A binder for this site on bacterial peptide deformylase had to match a mixed surface, where nonpolar side chains lay among charged and hydrogen-bonding groups on strands, helices and loops. All structures and outcomes here were computed, not measured, with each verdict resting on a prediction of the interface.

The target sequence was: MSLLEIARLGNPILRQHARPVDLEKLKGQPDAELQEFIDDLIETMHHEGGVGIAAPQVGESVQIVIAEYLGNERYPDQDDIPLTVLVNPVITRLGGNPQSFWEGCLSLNDLRGLVTRPDEVTVEAFDRFGEPMTIEAKGFYAIVLQHEIDHLQGKVFLDRMTDLTKLSYGKEFETYWLEADKQPAEI

The starting minibinder, of 63 residues, was: QEELKQILSVFPDEENGIYIIFFKDGDQAQVEAEDEIVEEAEEKLGQEVRVEKKGNYYEIVEI

In silico complex, binder last:
Amino acid sequence: MSLLEIARLGNPILRQHARPVDLEKLKGQPDAELQEFIDDLIETMHHEGGVGIAAPQVGESVQIVIAEYLGNERYPDQDDIPLTVLVNPVITRLGGNPQSFWEGCLSLNDLRGLVTRPDEVTVEAFDRFGEPMTIEAKGFYAIVLQHEIDHLQGKVFLDRMTDLTKLSYGKEFETYWLEADKQPAEI
Amino acid sequence: QEELKQILSVFPDEENGIYIIFFKDGDQAQVEAEDEIVEEAEEKLGQEVRVEKKGNYYEIVEI
């Protein structure tokens, strides 16, 4: 089990379309190296304090994303996100209401930006053992999933911002934009 | 360069006075809320429209 190096903005891998995982590698006797990679990706997300991570962010251009948020005093107003491993995810519905959130990203170190996204999403994907799954996500879960799936399409949260005057470094975000409420999470 | 993209969703962003048209491939277009394209795009959910890339966004050039 090892920590993976985070690819930072400017690395071309963050702008590539990730390749699908061959599902036969997940079924039956799953490929041990692939399962170890998934475990390393989860460990890397936890170590970095993120609520999500995508494989391109660690130098692997494959369609795997992770999300997890198990409530803490830092974000008491956000719903929990169960550990979610999505392979070959496809967004099949975007809905709900626009929700604005100051997003951060492990690959865009020390940047925060105000992004507005649909707050409902339907994702069809496979789990880490190749079994099909459908996720109906709302609120924070929907925002995190959209953020991570964007990485698989070569997009970062800057690409979703409509007002670049709302891009900030972390200290300035905390000083001028953060309300009395809790700090946003790295997505 | 004009290309075809399939409409996934037409989503209001009332704070900015626009609609965001999401395509199935993750790209998007922005249209002013009063533009007739909004209604036409809603009628063509799941269908392909002709777009042209303008920076980080697309414009619908034929619908």
């Amino acid at each position: 089990m090892s920590l993976l190096e985070i690819a930072r903005l400017g690395n071309p891998i963050l702008r590539q379309h990730a390749r699908p995982v061959d599902l036969e590698k997940l079924k039956g006797q799953p490929d041990a190296e692939l399962q170890e990679f998934i475990d390393d990706l989860i460990e890397t997300m936890h170590h970095e304090g993120g609520v999500g991570i995508a494989a391109p962010q660690v130098g692997e251009s494959v369609q795997i994303v992770i999300a997890e948020y198990l409530g803490n005093e830092r974000y008491p107003d956000q719903d929990d996100i169960p550990l979610t491993v999505l392979v070959n995810p496809v967004i099949t519905r975007l809905g709900g209401n626009p929700q604005s959130f100051w997003e951060g990203c492990l690959s865009l170190n020390d940047l925060r930006g105000l992004v507005t996204r649909p707050d409902e999403v339907t994702v069809e994907a496979f789990d880490r053992f190749g079994e099909p799954m459908t996720i109906e996500a709302k609120g924070f879960y929907a925002i995190v999933l959209q953020h991570e799936i964007d990485h698989l399409q070569g997009k970062v949260f800057l690409d979703r911002m409509t007002d670049l005057t709302k891009l900030s470094y972390g200290k300035e975000f905390e000083t001028y934009w953060l309300e009395a409420d809790k700090q946003p999470a790295e997505i | 360069q004009e290309e075809l993209k399939q409409i996934l969703s037409v989503f209001p962003d009332e704070e900015n006075g626009i609609y965001i048209i999401f395509f199935k491939d993750g790209d998007q277009a922005q249209v002013e809320a009063e533009d007739e394209i909004v209604e036409e795009a809603e009628e063509k959910l799941g269908q392909e429209v002709r777009v042209e890339k303008k920076g980080n966004y697309y414009e619908i050039v034929e619908i």

The binder's first strand ran past target L94, P98 and P118, while its third strand met target K155 and R160. Each mutant was built from, and compared with, the best design so far, called the template.

The first mutant, D to L at position 25, scored far below the template. This loop aspartate had only grazed target Q153, yet with leucine the binder could not be placed reliably. So faint a contact did not explain the loss; aspartate often stabilizes turns and may have shaped this loop.

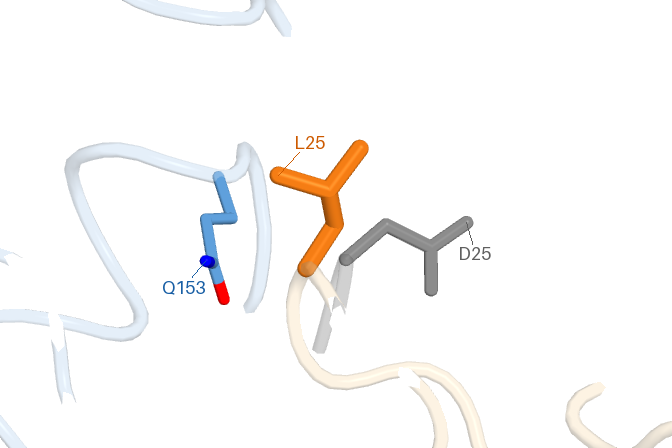
D to L at position 25, laid onto the earlier design's pose near target Q153, with the old side chain gray, the new one orange and the target blue. Only one of the repeated predictions is pictured each time, with dashes for its possible hydrogen bonds; the text follows the consensus of the predictions, so the two can differ.

K to F at position 24 was predicted to be tolerated, without gain, and was not kept. The loop lysine had brushed target Q153, whereas phenylalanine lay against target V90 and made a backbone hydrogen bond to Q153. Added contacts evidently did not guarantee a better prediction.

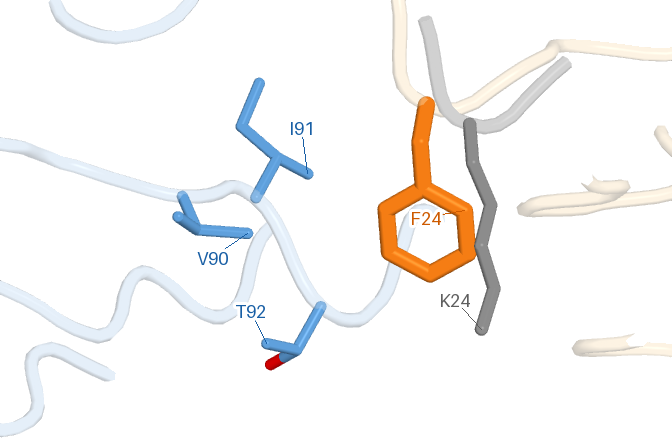
K to F at position 24, with target V90, I91 and T92.

With N to G at position 56, the prediction stayed level and the template stood. Neither loop residue held a steady contact with the target, and a new contact between binder F11 and target G95 brought no evident benefit.

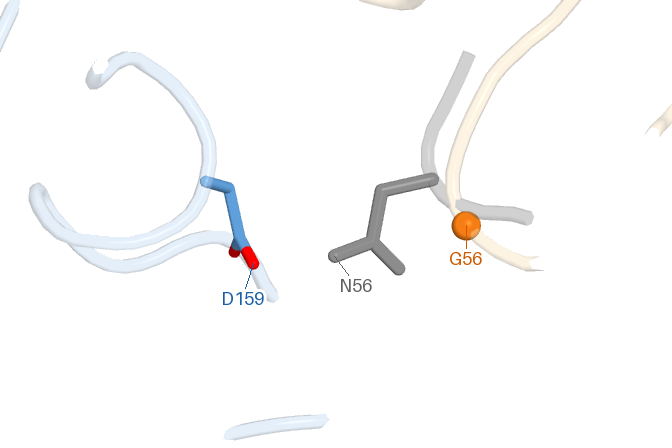
N to G at position 56, with target D159.

A double mutant, F to L at position 22 and Y to L at position 57, was a far poorer predicted binder. Binder F22, on the second strand, had rested against target L94 and P118, and Y57, on the fifth, had hydrogen-bonded to the backbone of target M161. The mutant had no dependable placement. Removing both rings may have disturbed the interface or the fold, but neither mutation could be blamed alone.

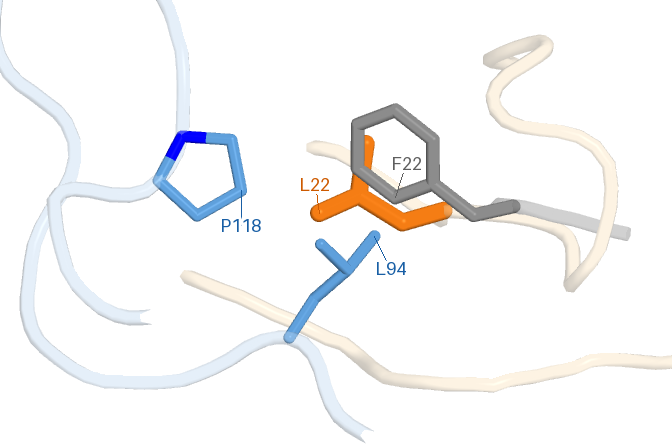
F to L at position 22, with target L94 and P118.

S to V at position 9, together with Q to W at position 30, came out ahead in the prediction and became the template. On the first strand, serine's hydrogen bond to the backbone of target L94 gave way to valine's nonpolar contact with that residue. On the third, glutamine had scarcely reached target T162, whereas tryptophan spread across R160, M161 and T162. Binder Q28 also traded its hydrogen bond to target R160 for packing. Valine's preference for strands or tryptophan's broad face could each have helped.

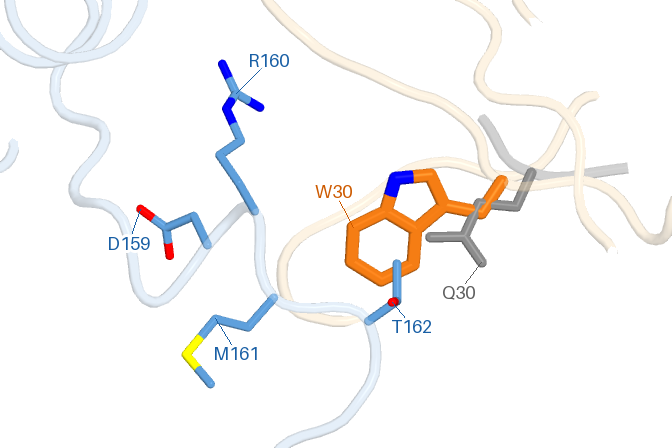
Q to W at position 30, with target D159, R160, M161 and T162.

F to Q at position 22 gave a better predicted binder and was carried forward. Glutamine gave up the ring's packing against target L94 and P118, only skimming L94 and R160. Meanwhile binder F11 shifted from target G95, G96 and N97 toward T116 and R117, and binder P12 met target P98. Removing the ring may have let the first strand settle more favorably.

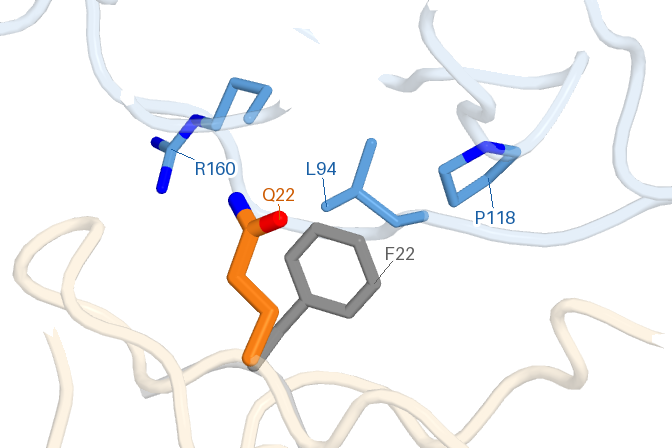
F to Q at position 22, with target L94, P118 and R160.

E to D at position 15 scored about level with the new template and was set aside. The mutation shortened a loop side chain while preserving its charge, and neither version engaged the target steadily.

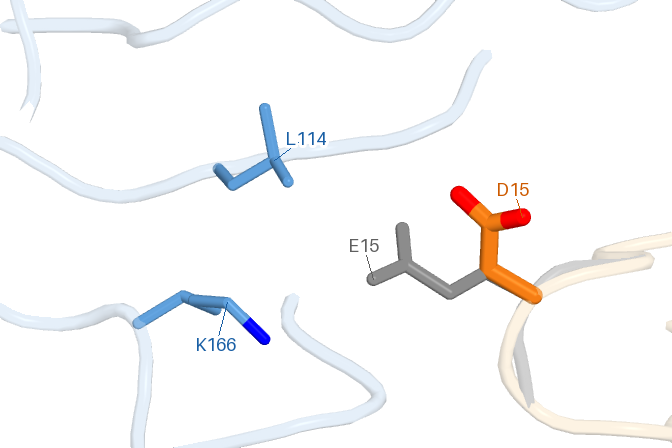
E to D at position 15, with target L114 and K166.

Q to F at position 28 was predicted to be severely damaging. Glutamine, on the third strand, had lain along target R160, but phenylalanine sat against D159 instead. A rigid, nonpolar ring beside a carboxylate was probably a poor substitute for a flexible, polar chain beside arginine.

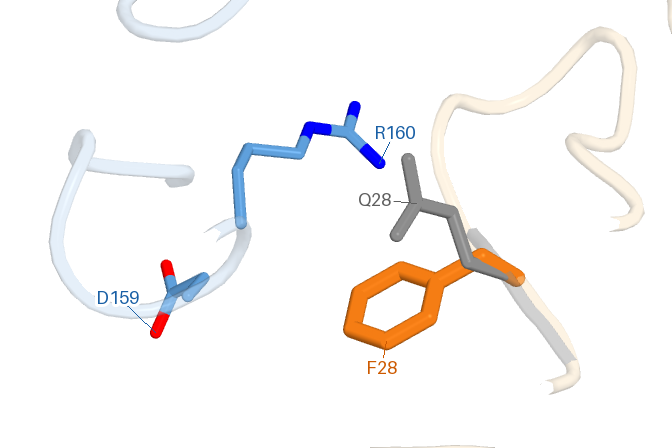
Q to F at position 28, with target D159 and R160.

Combining F to L at position 11 with Q to E at position 28 left the mutant behind in the prediction. Leucine retained the ring's contacts with target P98, T116, R117 and P118, and glutamate added a salt bridge to target R160. However, binder D25 lost its backbone hydrogen bond to target Q153. An exposed salt bridge may not repay the cost of displacing water, though this pair alone could not assign the loss.

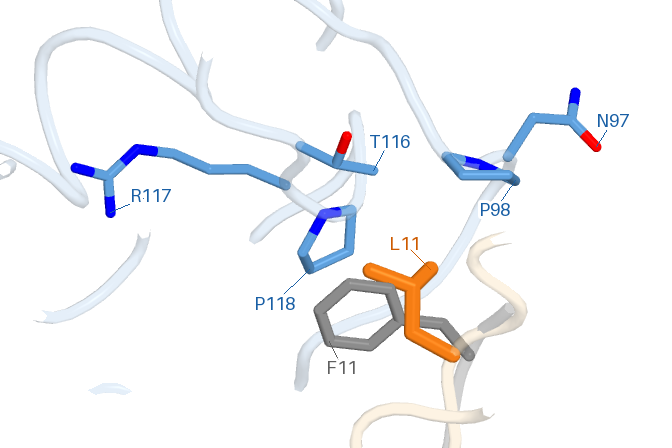
F to L at position 11, with target N97, P98, T116, R117 and P118.

W to S at position 30 scored on a par with the template, which kept its tryptophan. Serine lost the contacts with target M161 and T162, but binder L8 and V9 gained contacts with target I91 and P118, respectively. The backbone hydrogen bond to target Q153 passed from binder D25 to K24. The large ring thus looked dispensable, hinting that valine had driven the earlier gain, although that mutation was never tested alone.

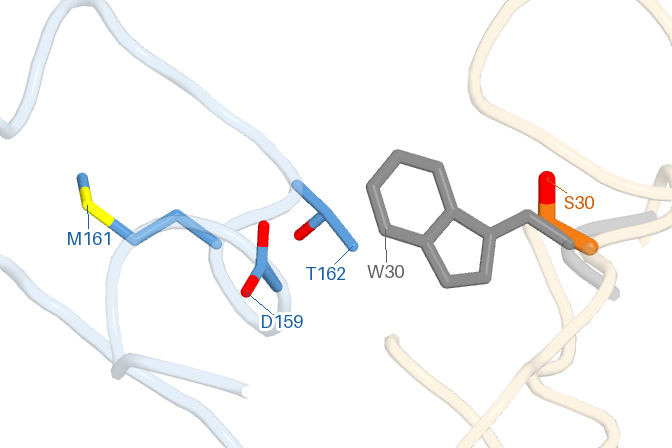
W to S at position 30, with target D159, M161 and T162.

D to N at position 27 made little predicted difference and was not adopted. The third strand's salt bridge to target K155 became a hydrogen bond, suggesting that a neutral polar partner served this lysine about as well.

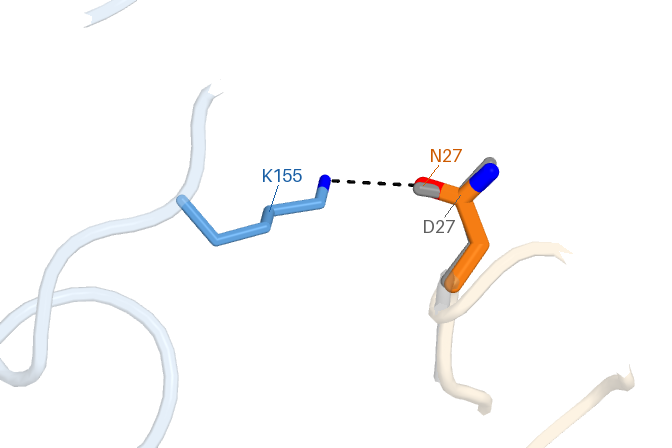
D to N at position 27, with target K155.

The mutant carrying A to I at position 29 came out even in the prediction, so alanine stayed. Neither residue had a lasting target contact, probably because strand side chains alternate in direction and positions 28 and 30 faced the target. Binder I20 lost contact with target T162, binder L8 gained target I91, and K24 again replaced D25 in bonding to target Q153.

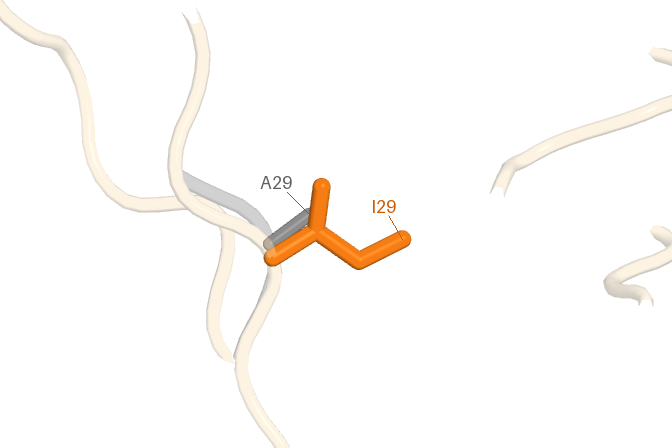
A to I at position 29, with no target residue close enough to be drawn.

L to D at position 8 produced a poorer predicted binder. Leucine, on the first strand, had nestled against target L94, which aspartate hardly reached, and the backbone bond from binder D25 to target Q153 disappeared. A short, charged side chain was probably ill suited to this nonpolar neighbor.

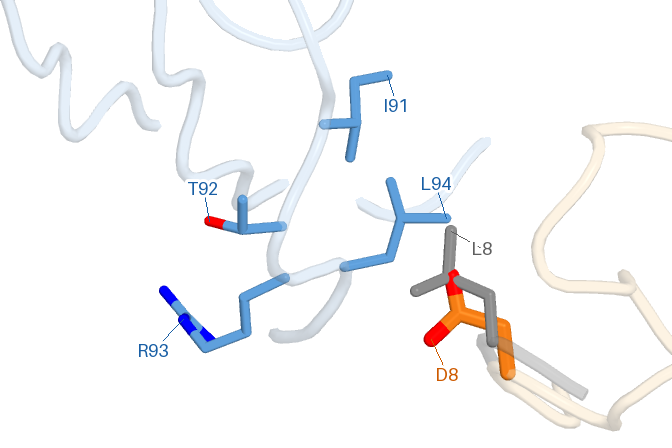
L to D at position 8, with target I91, T92, R93 and L94.

E to W at position 15 scored below the template. Neither loop residue made a steady target contact, so the contacts did not explain the result. Since aspartate had been tolerated here, the loss of negative charge or the exposure of a large ring may have mattered.

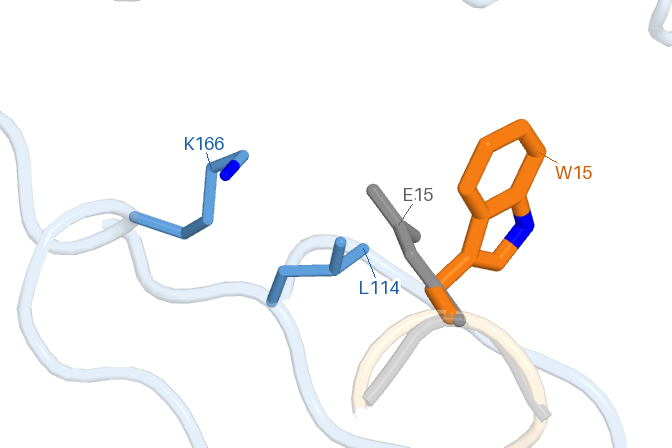
E to W at position 15, with target L114 and K166.

On its own, F to L at position 11 was predicted to be tolerated, though it was not retained. Leucine covered the same target residues, P98, T116, R117 and P118, and binder Q22 settled against target L94. An aromatic ring therefore seemed unnecessary, and the earlier double mutant's loss pointed to glutamate at position 28, alone or in combination with this leucine.

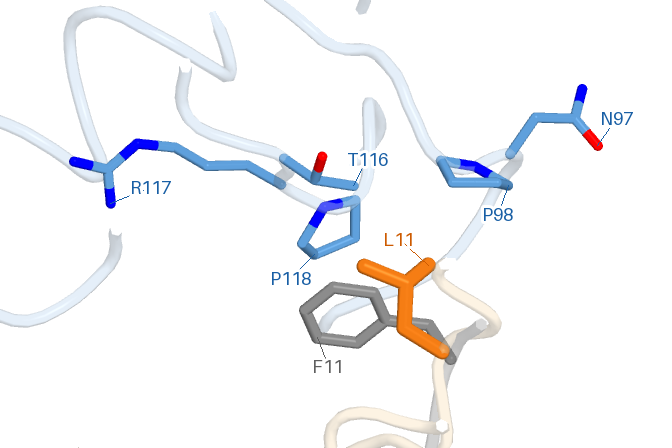
F to L at position 11, with target N97, P98, T116, R117 and P118.

L to V at position 8, paired with D to T at position 25, was predicted to be damaging. The shorter valine made only glancing contact with target L94, while threonine lost the backbone hydrogen bond to target Q153 and merely brushed Q153 and K155. Either mutation could have been responsible, as both positions had already appeared sensitive.

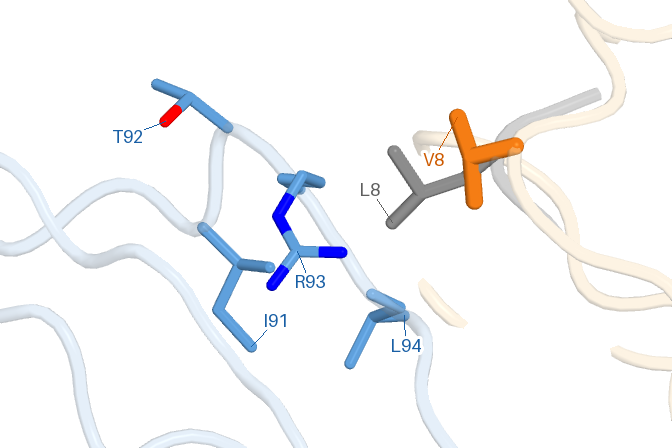
L to V at position 8, with target I91, T92, R93 and L94.

The best design overall carried S to V at position 9, F to Q at position 22 and Q to W at position 30. It was a far better predicted binder than the start, with a confidently modelled interface.

Its sequence was: QEELKQILVVFPDEENGIYIIQFKDGDQAWVEAEDEIVEEAEEKLGQEVRVEKKGNYYEIVEI

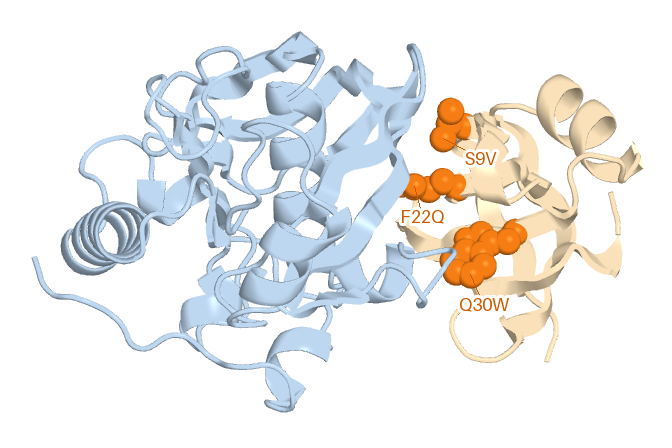
The whole final complex, with the target pale blue, the binder pale orange and the side chains that differ from the start as orange spheres.

The predictions favored nonpolar side chains on the binder's first strand: leucine at position 8 and valine at 9 against target L94, and phenylalanine or leucine at 11 against target P98, T116, R117 and P118. At position 22, they preferred glutamine to phenylalanine. Along the nearby loop and third strand, they favored polar chemistry: aspartate at 25, a backbone hydrogen bond from 24 or 25 to target Q153, aspartate or asparagine at 27 for target K155, and glutamine at 28 beside target R160, which also bonded to the backbone of binder G26. Binder D13, N16, I18, I20 and W30 gathered around target T162, although serine served about as well at 30.

The predictions argued against aspartate at position 8, tryptophan at 15, leucine at 25, and phenylalanine or probably glutamate at 28. They also disfavored leucines at 22 and 57 together, and valine at 8 combined with threonine at 25.